Shaping a nanobody to fit an antibiotic biosynthesis monooxygenase

A protein surface that mixes greasy and polar groups poses a chemical problem: a binder has to cover the greasy parts without stripping water from charges and backbone groups that it cannot pair with. The site here, a stretch of helix, loop and strand on a gammaproteobacterial antibiotic biosynthesis monooxygenase, was such a surface. All structures and binding effects were predictions from computer-built interfaces, and none was measured.

The target sequence: MIVIIATMKVKEGSGPEFESVMSELADAVRKDEPGNIQYTINLTSDGDYVILEKYKDQAAVQAHQKATHFKTSFPKLSQHLDGPPKIQFLKEVY

The starting nanobody: DVQLQESGGGLVQAGGSLRLSCAASGSLDDMLYVGWWRQAPGKEREFVARILSPDFKNLADSVKGRFTISIDSAENTLALQMNRLKPEDTAVYYCFAFNFYSYWGQGTQVTVSS

Predicted structure:
Amino acid sequence: MIVIIATMKVKEGSGPEFESVMSELADAVRKDEPGNIQYTINLTSDGDYVILEKYKDQAAVQAHQKATHFKTSFPKLSQHLDGPPKIQFLKEVY
Amino acid sequence: DVQLQESGGGLVQAGGSLRLSCAASGSLDDMLYVGWWRQAPGKEREFVARILSPDFKNLADSVKGRFTISIDSAENTLALQMNRLKPEDTAVYYCFAFNFYSYWGQGTQVTVSS
Repeated sequence: MIVIIATMKVKEGSGPEFESVMSELADAVRKDEPGNIQYTINLTSDGDYVILEKYKDQAAVQAHQKATHFKTSFPKLSQHLDGPPKIQFLKEVY
Repeated sequence: DVQLQESGGGLVQAGGSLRLSCAASGSLDDMLYVGWWRQAPGKEREFVARILSPDFKNLADSVKGRFTISIDSAENTLALQMNRLKPEDTAVYYCFAFNFYSYWGQGTQVTVSS
């Protein structure tokens, strides 16, 4: 399985709008991506957003990256960011 | 893998103009995010301008009305037109692209003298 950690710094005051866009995206991922195991929106104690994603295999990751619901949502969420997303790709070992 | 190469930097007097260009080895139209960042001496790298889609462009407040960002799809280049340059615009300018991986150019120096 493949795990993704996406860390995003959101502009001050943009939290509610960012969460609204991300919640719609998360719902679409859970509904329309059979290879997705987890897609959760988390907040750190420092106020950063962390998206925890889990996929069955690399093909499922590629399906997510190409999905229309992702491509439609990404400009909307990105306008609320203070910098580029930080993405880490992990292979699950246990 | 995408490689980015900036050009067009140099020395210019205040009030002058420069046009930066960024050539990419992969299609810029396939990127989720393309843009320009800059780093002045002793400062952290800061956002300048970005394109999220043909209808979604953002510029930093400090450069709005002076800078214009564009993509030439035929030449596969990202451009930054910089007008009415000020000494505080002096920095190394970096081309940036994002498609789940972050791609940075090596940077081009812009120096604005008074």

Numbering runs sequentially along each chain and follows no antibody scheme. Each variant was compared with its parent, the best design up to that point. The starting nanobody had no reliable docked position.

R50M, in the binder's CDR2, lowered predicted affinity. It exchanged a charged hydrogen-bond donor for a neutral, greasy chain, but neither version docked convincingly, so no particular contact could be blamed.

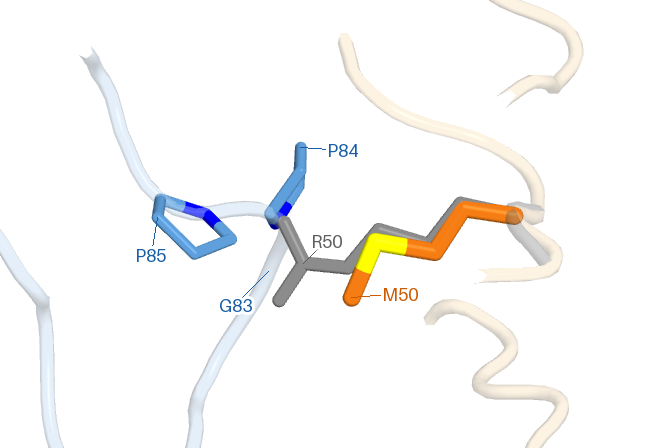
R50M near target Gly83, Pro84 and Pro85, with the old binder overlaid on the new pose, the old side chain in gray, the new in orange and target residues in blue. Only one of the repeated predictions is pictured each time, with dashes for its possible hydrogen bonds; a bond that most other predictions lack is treated as absent in the text.

Y101L, in CDR3, was predicted to be deleterious. Leucine kept some hydrophobic bulk while giving up the flat ring and hydroxyl. The binding mode remained uncertain, as did the cause.

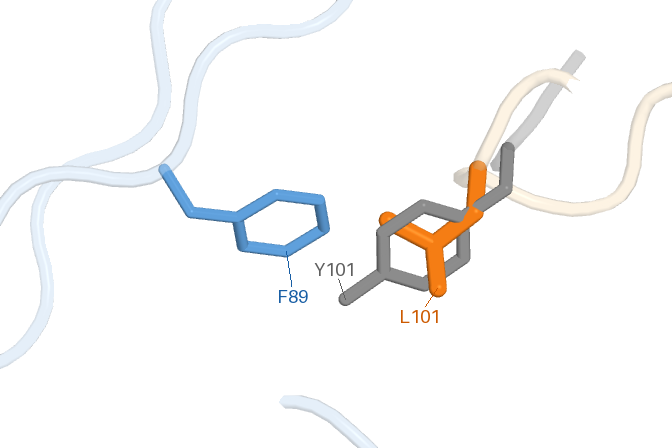
Y101L shown with target Phe89.

With F100T, one position earlier, predicted affinity was lower. Small, branched threonine offers much less nonpolar surface than phenylalanine, though there was no trustworthy pose in which to check whether that mattered.

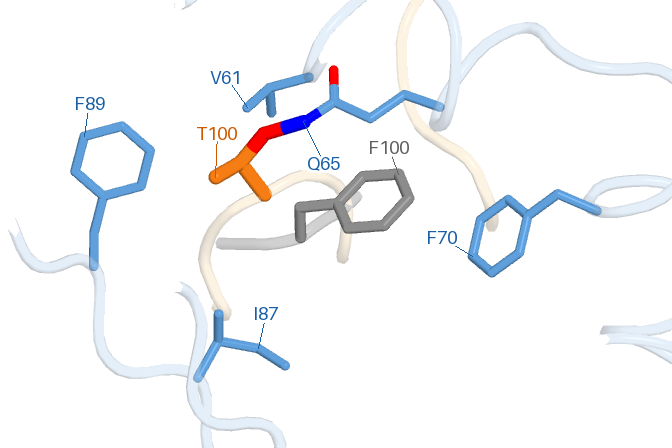
F100T with target Val61, Gln65, Phe70, Ile87 and Phe89.

L52K, in CDR2, was predicted to weaken binding. It replaced a compact hydrophobe with a flexible chain whose charge is costly to bury. The nanobody's placement was still unresolved.

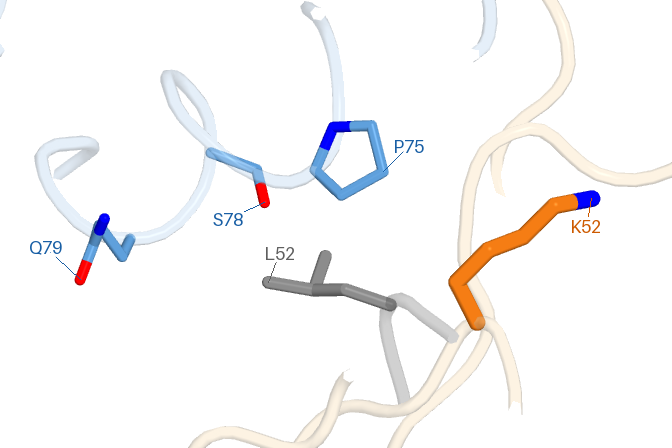
L52K beside target Pro75, Ser78 and Gln79.

For L32P, in CDR1, the predicted effect was deleterious. Proline restricts the backbone and removes its amide hydrogen, which may have disturbed the loop, but no dependable contacts were available to say.

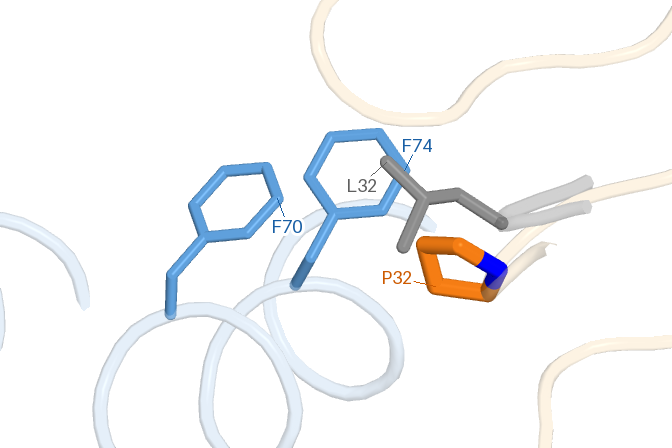
L32P with target Phe70 and Phe74.

S102I gave lower predicted affinity. This put a bulky, branched hydrophobe in place of a small polar residue in CDR3, again without a settled pose.

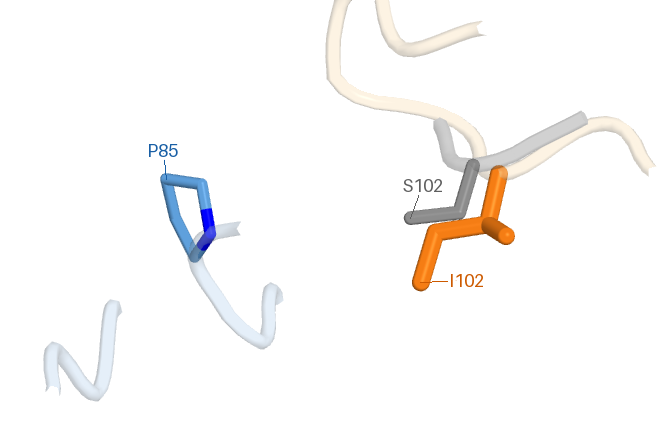
S102I shown with target Pro85.

S102G was predicted to be deleterious as well. Since both enlarging and removing the side chain fared worse, serine may have suited the loop itself, although the uncertain models could not confirm it.

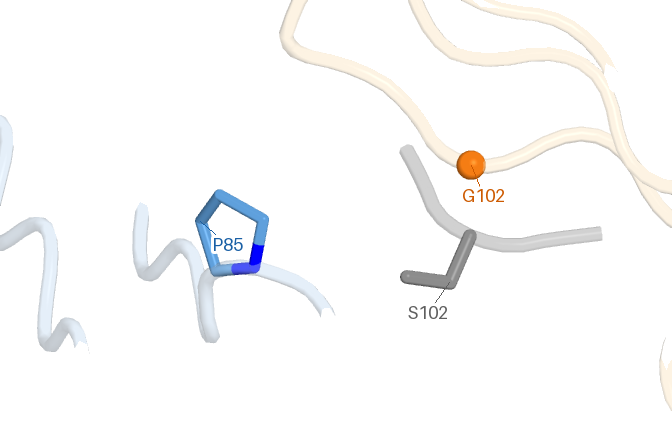
S102G shown with target Pro85.

F56N, in CDR2, was predicted to be about neutral. Trading an aromatic ring for a short amide left the docking as ambiguous as before, and the starting sequence remained the parent.

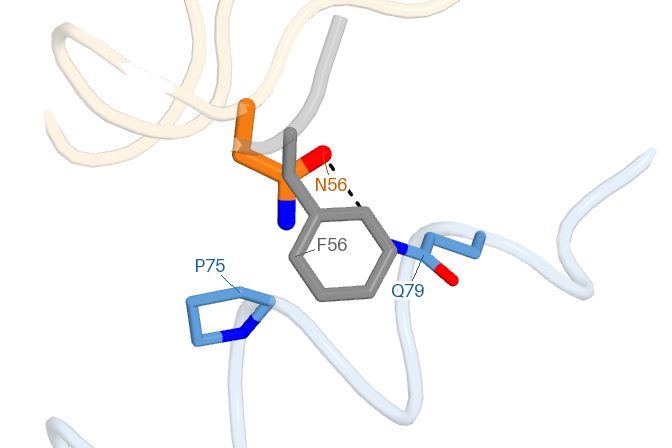
F56N near target Pro75 and Gln79.

F98W, in CDR3, made predicted affinity far higher, and a well-defined complex appeared. Binder Trp98 lay against target Phe74, Pro84, Pro85 and Ile87 and hydrogen-bonded to the backbone of Pro85. Tryptophan has a broader ring system than phenylalanine and an NH that can donate to a carbonyl, so it probably anchored the nanobody by covering the greasy patch while satisfying a polar group within it. This variant became the parent.

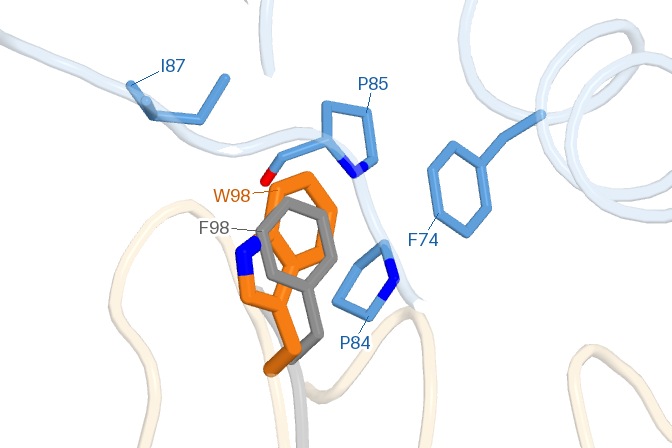
F98W among target Phe74, Pro84, Pro85 and Ile87.

Y33N, in CDR1, was predicted to be strongly deleterious. In the parent, binder Tyr33 hydrogen-bonded to the backbone of target Asp82 and rested on Gly83 and Pro84. With asparagine, the pose was no longer reliable. Glycine leaves the backbone open to a flat ring, and a short amide presumably could neither cover that surface nor reach as far as the tyrosine hydroxyl.

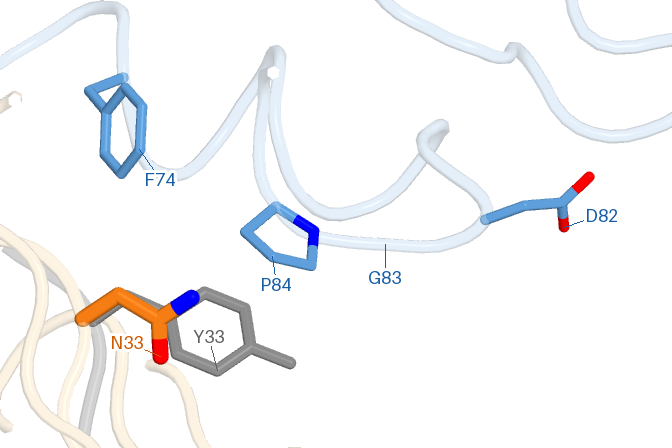
Y33N with target Phe74, Asp82, Gly83 and Pro84.

With F56Q, predicted affinity was much higher. Binder Phe56 had leaned on target Pro75 and Gln79, whereas Gln56 formed a hydrogen bond with Gln79. Elsewhere, binder Tyr33 gained packing against target Phe74 and Asp82, binder Phe47 met Asp82, and binder Arg50 was no longer close to the like charge of target Lys11. The benefit therefore may have come from a better seating of the whole nanobody as well as from the new bond. Asparagine had made no difference here, but it is shorter and was tried before Trp98 was present, so the two were not a clean comparison. F56Q was carried forward.

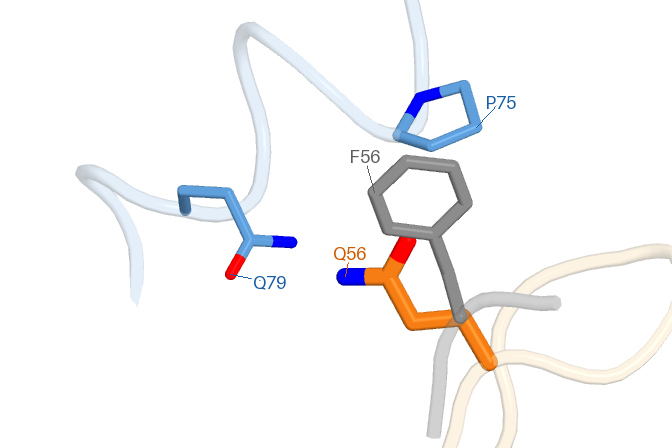
F56Q near target Pro75 and Gln79.

Y33Q sharply lowered predicted affinity. Where binder Tyr33 had covered target Phe74, Asp82, Gly83 and Pro84 and bonded to the Asp82 backbone, glutamine only grazed Phe74 and Pro84. Binder Trp37 and Phe47 also lost their packing on target Asp82, and binder Arg50 its packing on Ser78. Both amides had now done badly here, suggesting that the ring and its hydroxyl helped hold neighboring residues against the target.

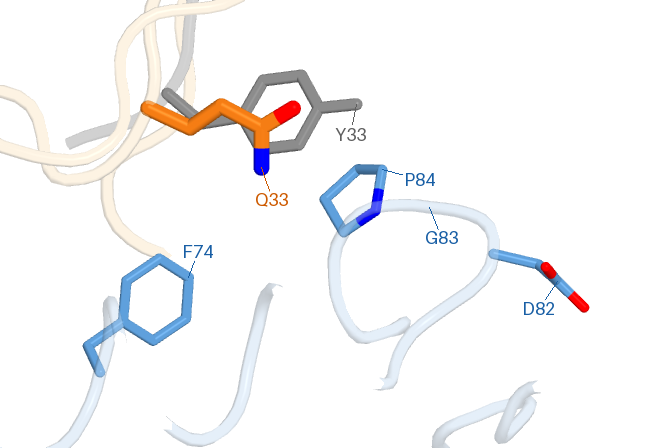
Y33Q with target Phe74, Asp82, Gly83 and Pro84.

For W98M, the predicted effect was severely deleterious. The tryptophan had spanned target Phe74, Pro84, Pro85 and Ile87 and bonded to the Pro85 backbone, while methionine left the nanobody without a credible pose. Like the original phenylalanine, methionine is hydrophobic but smaller and has no side-chain donor, so greasiness alone seemed insufficient. These variants did not separate the value of size from that of the hydrogen bond.

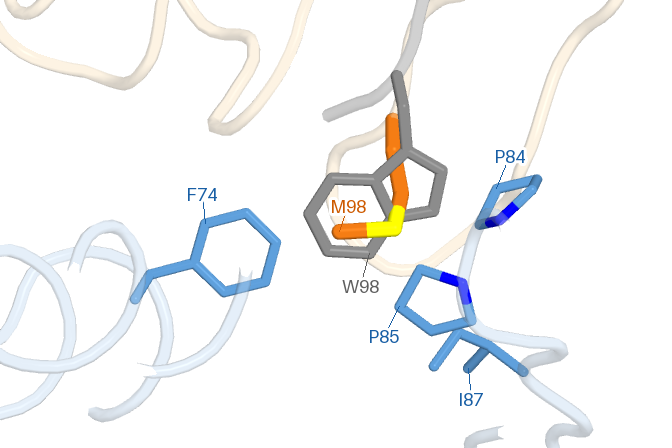
W98M among target Phe74, Pro84, Pro85 and Ile87.

L32D was predicted to be beneficial. Binder Leu32 had packed against target Phe74, and aspartate kept that contact while adding a salt bridge to Lys71 on the helix. Binder Phe100 also picked up contacts with target His64 and Ile87. The likely advantage was a complementary charge at little cost in packing, something the earlier proline could not have offered. This became the new parent.

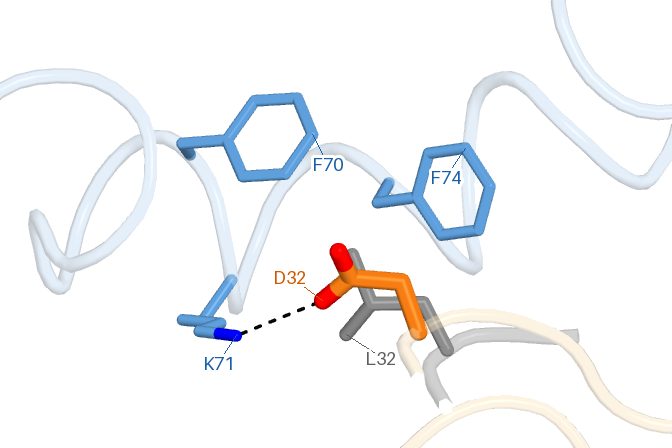
L32D beside target Phe70, Lys71 and Phe74.

F100Y resulted in lower predicted affinity. Binder Phe100 had sat against target His64, Gln65, Phe70 and Ile87. Tyrosine retained the last three, reached Ile4 and Phe89, and exchanged packing on His64 for a hydrogen bond. The contacts alone did not explain the loss. Possibly the bond failed to repay the cost of taking a hydroxyl out of water, which would fit with polar threonine also having fared worse than phenylalanine.

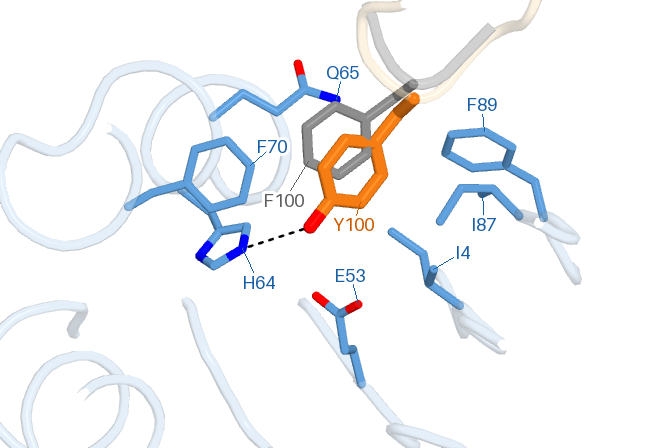
F100Y with target Ile4, Glu53, His64, Gln65, Phe70, Ile87 and Phe89.

Predicted affinity was far lower with L52D. Binder Leu52 had nestled against target Pro75 and Ser78, and with aspartate the model lost its defined binding mode. Unlike at position 32, the contacts here offered no positive partner for a carboxylate. Lysine had also been unfavorable, so this spot probably preferred a nonpolar side chain to a charge of either sign.

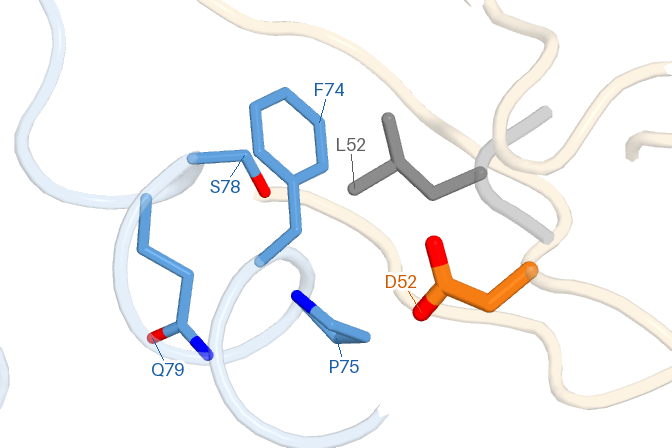
L52D near target Phe74, Pro75, Ser78 and Gln79.

The best design overall carried L32D, F56Q and F98W. Its predicted affinity was far higher than that of the start, and its interface was modelled with confidence.

The final sequence: DVQLQESGGGLVQAGGSLRLSCAASGSLDDMDYVGWWRQAPGKEREFVARILSPDQKNLADSVKGRFTISIDSAENTLALQMNRLKPEDTAVYYCFAWNFYSYWGQGTQVTVSS

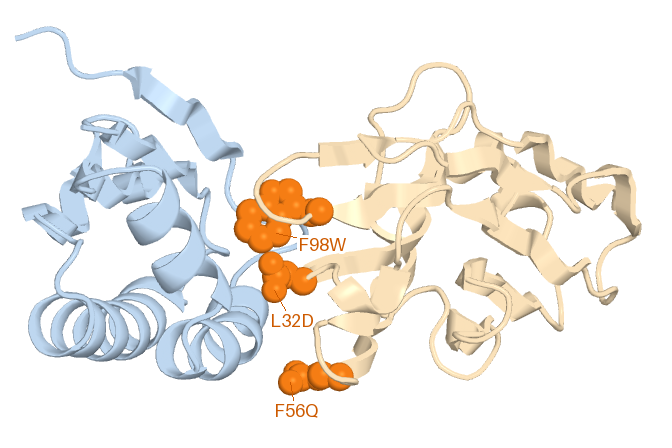
The whole final complex, with the target in pale blue, the binder in pale orange and side chains that differ from the start as orange spheres.

The predictions favored a binder built around two aromatics that could both pack and hydrogen-bond to the target's backbone: Trp98, covering target Phe74, Pro84, Pro85 and Ile87, and Tyr33, lying along the loop from Asp82 to Pro84. Binder Arg50 supported them by bonding to the backbone of target Ser78, Leu81 and Asp82. Binder Trp37, Phe47 and Phe96 added packing on that loop, though they were never varied, and Tyr101 rested on target Phe89.

Around that core, the models preferred nonpolar side chains at binder positions 52 and 100, leucine and phenylalanine respectively, and an acid at 32 facing target Lys71. They also favored glutamine at 56, although its bond to target Gln79 was not among the final design's contacts. They argued against smaller residues at 33 or 98, a charge at 52, a hydroxyl at 100 and, on weaker evidence from uncertain poses, proline at 32 or replacing Arg50, Tyr101 or Ser102.